The target is an ester cyclase from Bacteroidota.

Target sequence: MMTTEQSKRLMQEYFQAISQDKSEATIDKYIADPELKGHIILFEASLPNYQVIPKDMIVEGNKVALRGTVEAEHKGELFGIAPTGRKVSFDLFVIYELGSNKIVNHWMQADTVALMQQIGSSPVAATAH

Starting minibinder sequence: MIPPELRAKLEELRAAIEAGDSRAKLIKLAKAVSYMLERGYTVAEAKRIVGSWGVDFESETGRKNFRAVVSNALPIIEYFNAQ

Backbone model:
Amino acid sequence: MMTTEQSKRLMQEYFQAISQDKSEATIDKYIADPELKGHIILFEASLPNYQVIPKDMIVEGNKVALRGTVEAEHKGELFGIAPTGRKVSFDLFVIYELGSNKIVNHWMQADTVALMQQIGSSPVAATAH
Amino acid sequence: MIPPELRAKLEELRAAIEAGDSRAKLIKLAKAVSYMLERGYTVAEAKRIVGSWGVDFESETGRKNFRAVVSNALPIIEYFNAQ
Repeated sequence: MMTTEQSKRLMQEYFQAISQDKSEATIDKYIADPELKGHIILFEASLPNYQVIPKDMIVEGNKVALRGTVEAEHKGELFGIAPTGRKVSFDLFVIYELGSNKIVNHWMQADTVALMQQIGSSPVAATAH
Repeated sequence: MIPPELRAKLEELRAAIEAGDSRAKLIKLAKAVSYMLERGYTVAEAKRIVGSWGVDFESETGRKNFRAVVSNALPIIEYFNAQ
């Protein structure tokens, strides 16, 4: 299995690569977990060019716990809410499980309430769409 | 009965499935499912409907894509319900 040092290097490389390019080729290079691929695609659609900024990373063997911040502009449709253009910043916590030089599993919590509060949470999605 | 706005979203989803466009399929799935959950459909109802419109729940990828869509949507729906 991946050592602590191998896991740290893979995750550092991953965050650097994905910050530059969220193409299918880049996603597939680092991720085998289809659910995580889905989250990235969905976040990118709503928050084009979003960045995950690592704040704390705890690594033990093939497990990586990340405390990070998502930085983005609300320039895509987000669950029925038209783009506001607002800059947003919200917390992200993820435990990644690594295998065969890829992310093979994850457990994620994003501070979606903070995101919604920052974009000026109109009930537009409930009535206008 | 499928409301016209939901039918339009499901038609876009079906078109993306038929085209084999995996990224568009996921995005169109998210739009259809979010619409349904926001209007009071249960997760089970949403799953049945999108399955009848071509989402492949026999595949692990199809199941995991639906799960990703729902897990992204639920906190937002909870936020709207708290307003």

All structures here, and all judgements of whether a swap helps, harms or preserves binding, are computed rather than measured.

## Mutant 1: E5Q

Is E5Q predicted to bind better than the starting design, worse, or about the same? Far better. The binder's Glu5, in helix 1, has no steady contact with the target, and neither does Gln5. The swap removes a negative charge, but the contacts do not explain the gain. This mutant becomes the running best.

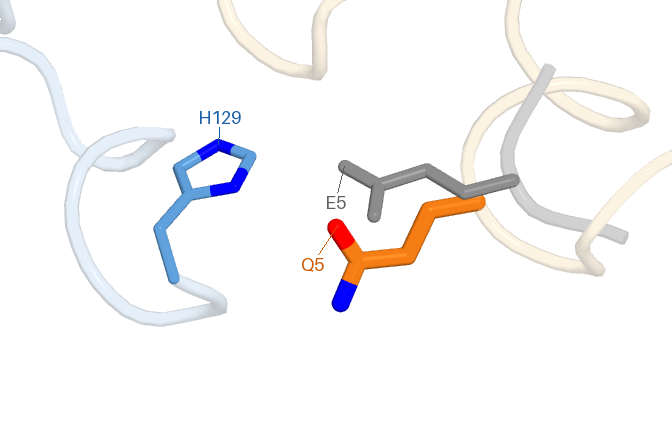
E5Q, with the old side chain in gray, the new one in orange and the target's His129 in blue. Dashes in these pictures mark polar contacts in a single prediction; the text follows the consensus of the predictions, so the two can differ.

## Mutant 2: N72L

Would N72L be preferred over the running best? No, their predicted binding is about the same. In binder helix 4, Asn72 hydrogen-bonds to the target's His39 and rests against Phe43 and Phe79. Leucine touches all three and adds Leu42, but cannot form that bond. The extra nonpolar contact may simply offset the loss, and Asn72 stays.

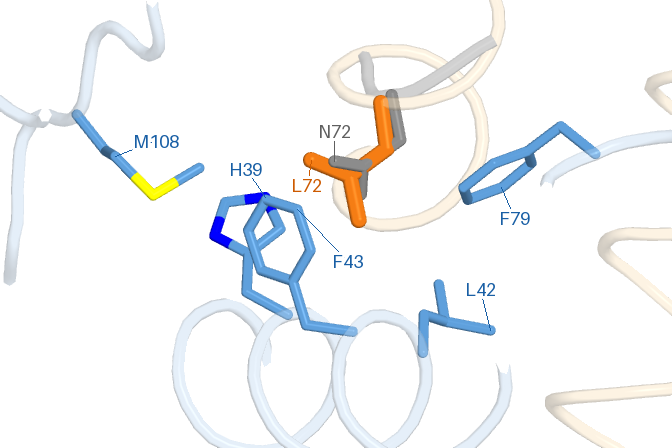
N72L with target residues His39, Leu42, Phe43 and Phe79.

## Mutant 3: R23Y and L26F

Does R23Y with L26F raise, lower or preserve predicted affinity? It lowers it sharply. In binder helix 2, Arg23 hydrogen-bonds to the backbone of the target's Lys22 and leans on Ile41, while Leu26 lies against the target's Gly38, Ile41 and Leu42. With two aromatic rings there, the binder cannot be placed reliably, so there are no new contacts to show which swap is responsible.

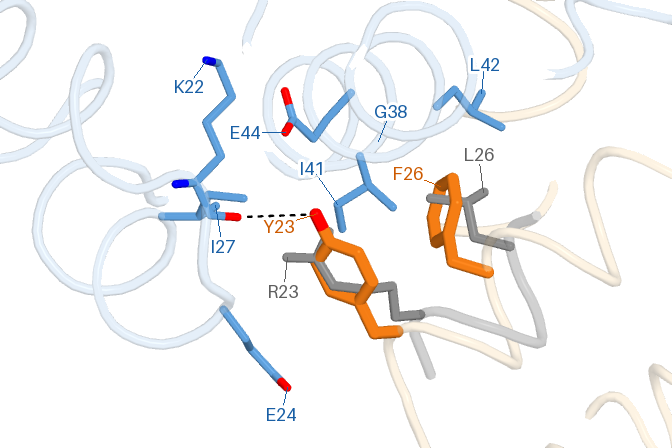
R23Y and L26F with target residues Lys22, Gly38, Ile41 and Leu42.

## Mutant 4: L26F

True or false: L26F alone weakens predicted binding? True, and greatly. Even with the binder's Arg23 intact, no trustworthy arrangement of the complex emerges. Leu26 sits against a target helix at Gly38, Ile41 and Leu42, where a rigid phenyl ring is probably too bulky.

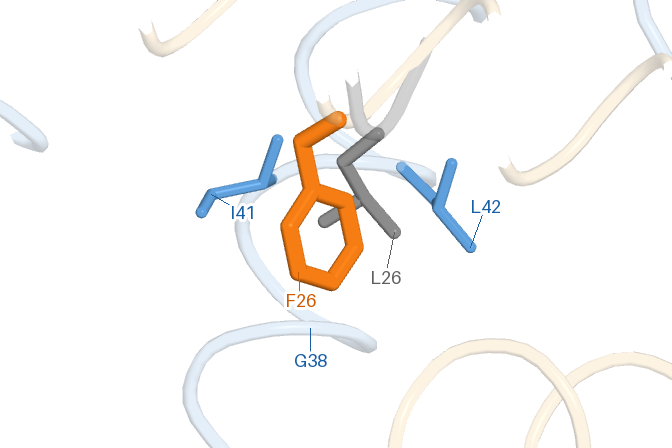
L26F with target residues Gly38, Ile41 and Leu42.

## Mutant 5: F80V

Is any binding penalty expected from F80V? Yes, a clear one. Phe80, in binder helix 4, lies across the target's Met116 and the loop residues Ser121, Ser122 and Pro123. Valine only grazes the target's Ile81 and Met116. It is still hydrophobic, but seems too short to cover this patch.

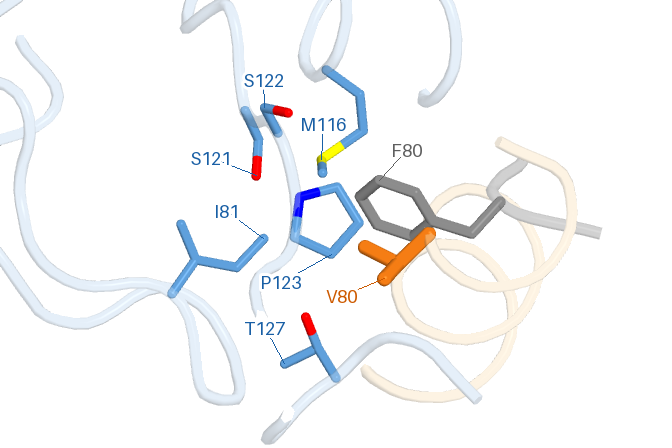
F80V with target residues Ile81, Met116, Ser121, Ser122 and Pro123.

## Mutant 6: R39D

Is R39D better, worse or the same as the running best in predicted binding? Far worse. Arg39, in binder helix 2, only brushes the target's Ala125, and aspartate makes no lasting contact. The hydrogen bond from binder Asn72 to target His39 also disappears. Reversing the charge may disturb the interface indirectly, since the small local change hardly explains so large a drop.

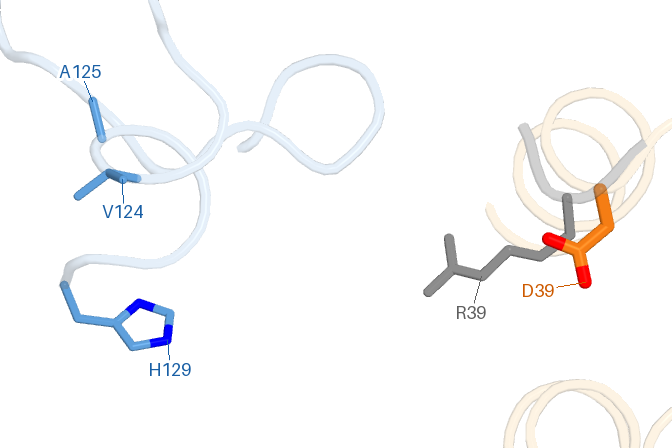
R39D with target residues Val124, Ala125 and His129.

## Mutant 7: E38I and F80L

Would a mutant carrying E38I and F80L be preferred for engaging the target? No, the running best is predicted to bind far better. Glu38, in binder helix 2, rests on the target's Pro123 and Ala125, whereas isoleucine merely skims Phe79 and Val124. Binder Leu80 keeps the target's Met116 and Pro123 but loses Ser121 and Ser122. Both swaps thin the contact with this stretch of the target, and either could be costly.

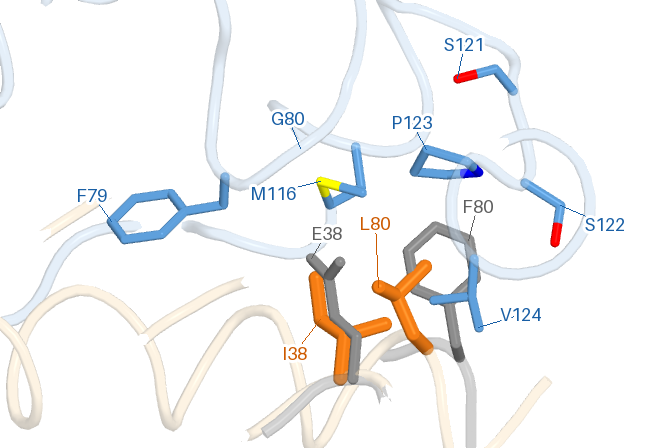
E38I and F80L with target residues Phe79, Met116, Pro123 and Val124.

## Mutant 8: R39L and F80D

How should R39L with F80D be classed: enhancing, reducing or neutral for predicted affinity? Strongly reducing. Neither new side chain holds a steady contact, so the binder loses all of Phe80's packing, and its Ser34 and Asn72 also let go of the target's Phe79. A charged aspartate is probably a poor partner for methionine and proline, though its effect cannot be separated from that of R39L.

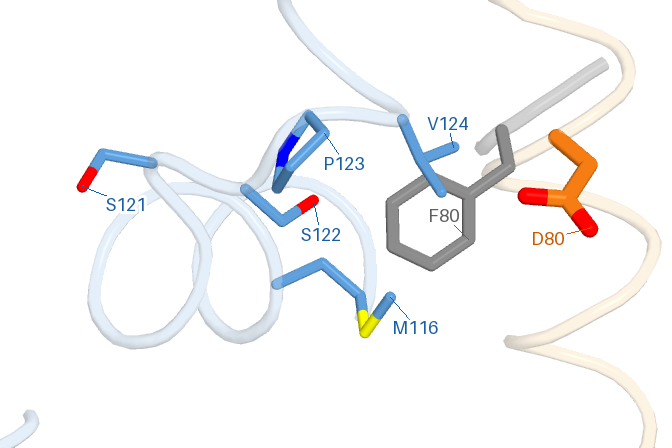
F80D with target residues Met116, Ser121, Ser122 and Pro123.

## Mutant 9: R23Y and N65F

True or false: R23Y with N65F makes a weaker binder? True, it is predicted to be far weaker. Asn65, in binder helix 4, has only a glancing contact with the target's Pro34, and the mutant's position on the target is too uncertain to read. Both mutants containing R23Y share this uncertainty, which suggests that the binder's Arg23 matters, but each carries a second swap.

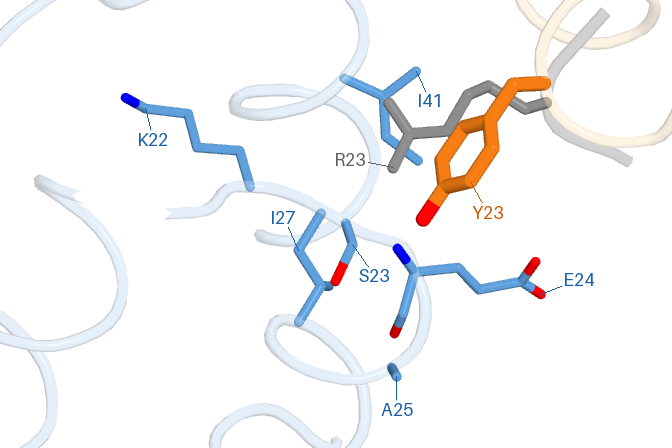
R23Y with target residues Lys22, Glu24 and Ile41.

## Mutant 10: S34M

Does S34M carry a predicted binding penalty? None, and no bonus either. Serine and methionine at this site in binder helix 2 both touch the target's Phe79. The longer side chain finds no new partner, so the position appears to have spare room without rewarding its use. Ser34 stays.

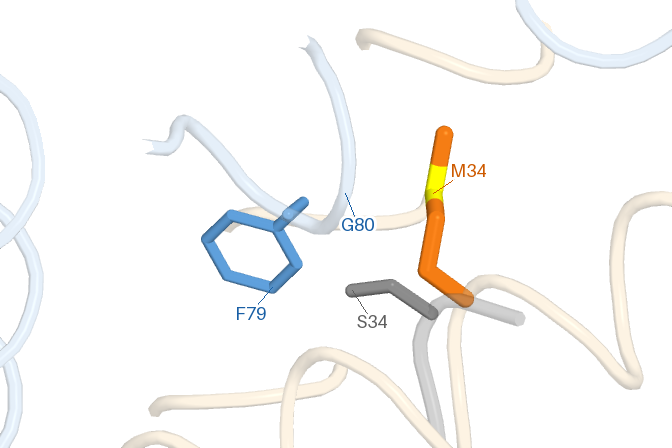
S34M with target residues Phe79 and Gly80.

## Mutant 11: N72Y

Should N72Y bind better than the running best, worse, or the same? The prediction is far worse. Binder Tyr72 keeps the target's Phe43 and Phe79, adds Leu42 and Leu78, and hydrogen-bonds to Ser46 and the Leu42 backbone, while losing His39. These richer contacts do not explain the result. The large ring may strain the fit, or contact with His39, which both asparagine and leucine make, may matter.

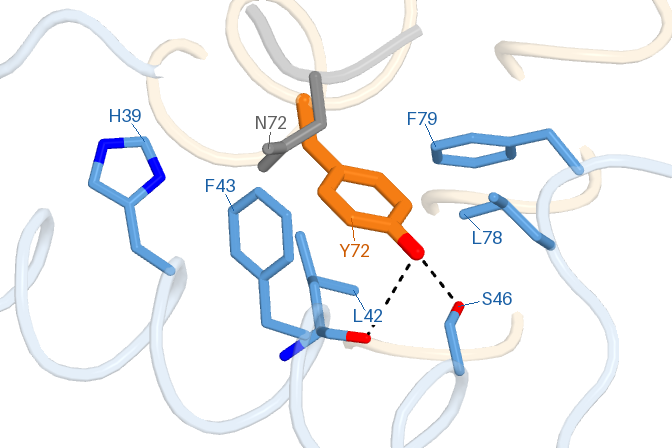
N72Y with target residues His39, Leu42, Phe43, Ser46, Leu78 and Phe79.

## Mutant 12: R23K and E38Q

Would R23K with E38Q be favored over the running best? No, its modelled binding is much weaker. Binder Lys23 still touches the target's Ile41 but loses the hydrogen bond to the Lys22 backbone. Binder Gln38 trades the target's Pro123 and Ala125 for a hydrogen bond to the Phe79 backbone. Positive charge alone may not replace arginine's reach and bonding geometry, although either swap could cause the drop.

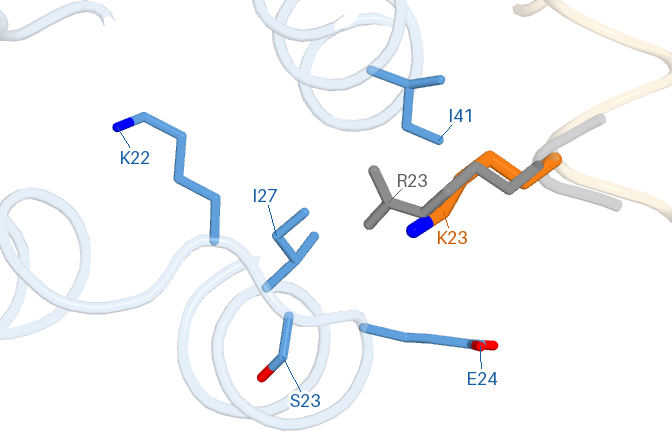
R23K with target residues Lys22, Glu24 and Ile41.

## Mutant 13: F80Y

Is F80Y expected to enhance affinity, reduce it or leave it alone? To reduce it greatly. Binder Tyr80 keeps the target's Met116 but loses the loop from Ser121 to Pro123. The only addition is a hydroxyl, which may not fit there or may be costly to bury without a partner.

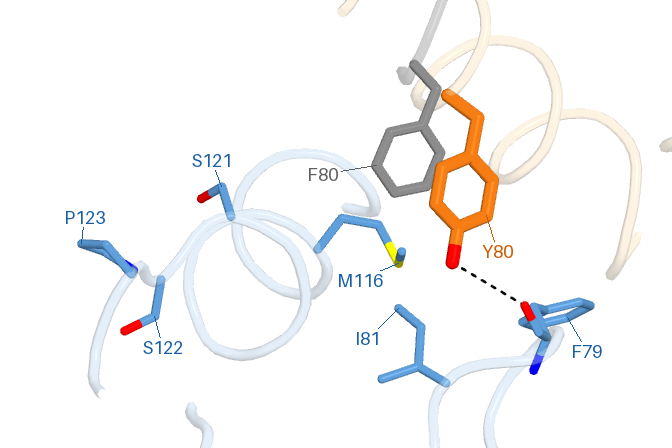
F80Y with target residues Met116, Ser121, Ser122 and Pro123.

## Mutant 14: F80H

True or false: F80H loosens the binder's predicted hold? True, by a wide margin. Binder His80 touches the target's Ile81 in place of Met116 and the nearby loop. Histidine is smaller and more polar than phenylalanine, so a ring alone seems insufficient here.

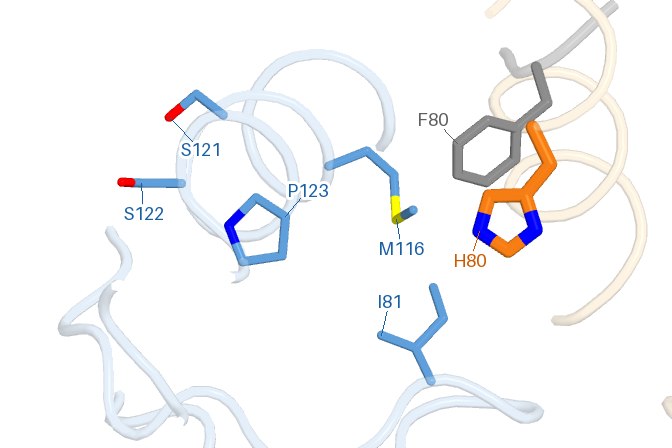
F80H with target residues Ile81, Met116 and Pro123.

## Mutant 15: I27L

Is there a cost in computed binding for I27L? Yes, a large one. Ile27, in binder helix 2, meets the target's Ala45, and leucine reaches Ile41 and Leu42 as well. The contacts offer no clear reason for the loss, though moving the side chain's branch point may crowd the target helix. The running best still carries only E5Q.

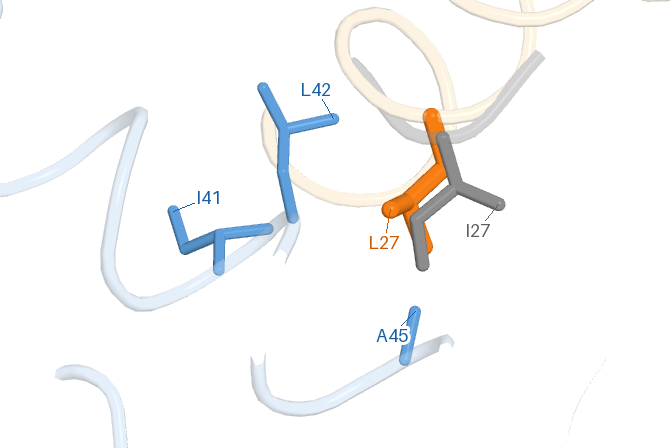
I27L with target residues Ile41, Leu42 and Ala45.

## Mutant 16: L26V

Is L26V predicted to be better, worse or the same at binding the target? Better. Binder Val26 keeps the target's Ile41 and Leu42 and gives up Gly38, while binder Ala68 gains contact with the target's His39. A smaller side chain may let the helices settle together, which would also fit the poor result with phenylalanine. L26V joins E5Q in the running best.

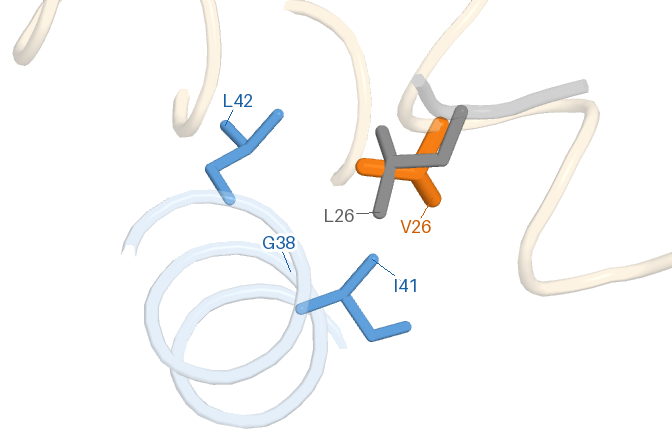
L26V with target residues Gly38, Ile41 and Leu42.

## Mutant 17: N72L and I77A

Would N72L with I77A be preferred over the running best? Yes, it is predicted to bind better. Binder Leu72 gives up asparagine's hydrogen bond and nestles against the target's His39, Leu42, Phe43 and Phe79, while binder Ser71 bonds to His39 instead. Position 77, also in binder helix 4, has no steady target contact before or after.

N72L made the same contacts earlier without a gain, so the benefit may come from I77A, from the pairing, or from having Val26 present. Both swaps are carried forward.

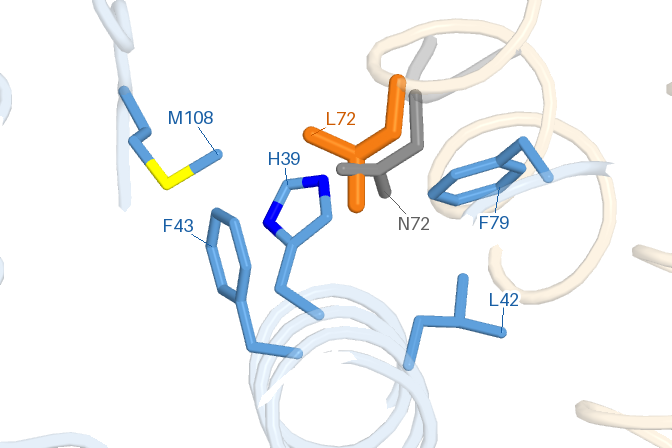
N72L with target residues His39, Leu42, Phe43, Phe79 and Met108.

## Mutant 18: I76Y

Where does I76Y belong: raising, lowering or preserving predicted affinity? Lowering it, steeply. Ile76, in binder helix 4, touches the target's Phe79 and Met116. Tyrosine keeps both, adds Ile81 and hydrogen-bonds to the Phe79 backbone, but binder Phe80 loses its own contact with Ile81. The larger ring may be intruding on its neighbor's space.

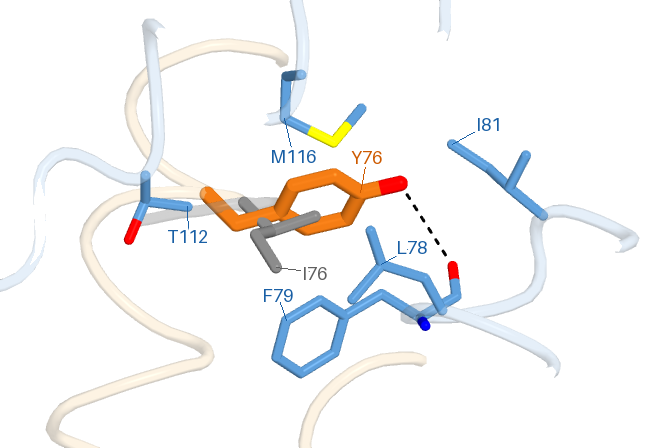
I76Y with target residues Phe79, Ile81 and Met116.

## Mutant 19: R23H and I76V

True or false: R23H with I76V weakens binding? True, the predicted loss is large. Binder His23 keeps the target's Ile41 but lacks the bond to the Lys22 backbone. Binder Val76 keeps the target's Met116 but no longer reaches Phe79, and binder Tyr79 loses the target's Gln117. Both shorter side chains plausibly contribute, in unknown shares.

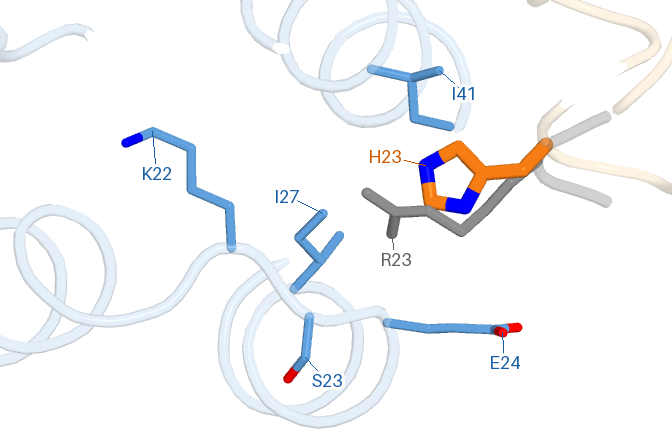
R23H with target residues Lys22, Glu24 and Ile41.

## What the target wants

The best design overall is mutant 17, which carries E5Q, L26V, N72L and I77A and is predicted to bind far better than the start.

Final sequence: MIPPQLRAKLEELRAAIEAGDSRAKVIKLAKAVSYMLERGYTVAEAKRIVGSWGVDFESETGRKNFRAVVSLALPIAEYFNAQ

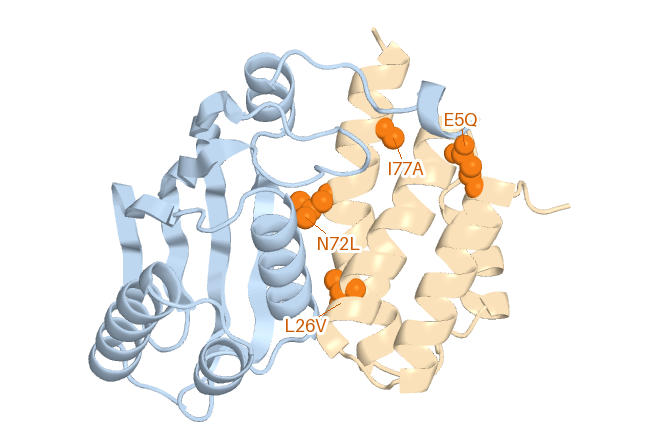
The final complex, with the target in pale blue, the binder in pale orange and the side chains that differ from the start as orange spheres.

Binder helices 2 and 4 carry this confidently modelled interface. On helix 2, the predictions favor arginine at 23 to reach the target's Lys22 backbone, with a compact valine at 26 and isoleucine at 27 against the target's Ile41, Leu42 and Ala45.

On helix 4, they favor medium-sized side chains around the target's Phe79: isoleucine at 76, and leucine or asparagine at 72, with leucine ahead in the company of Val26 and Ala77. Position 80 does best with phenylalanine, spanning the target's Ile81, Met116 and Pro123. Polar contacts complete the interface, as binder Lys31, Lys64 and Arg67 form salt bridges with target Glu77, Asp33 and Glu35, respectively, and binder Ser71 bonds to target His39. Away from the main contacts, the binder fares better with glutamine than glutamate at 5, and with arginine than aspartate at 39.

The predictions argue against large aromatic rings at binder positions 26, 72 and 76, leucine at 27, and smaller or more polar side chains at 80. Replacing Arg23 also looks risky, though it was only tried alongside other swaps. Several mutants gain contacts and still lose predicted affinity, so this target seems to reward a side chain's fit more than how much it touches.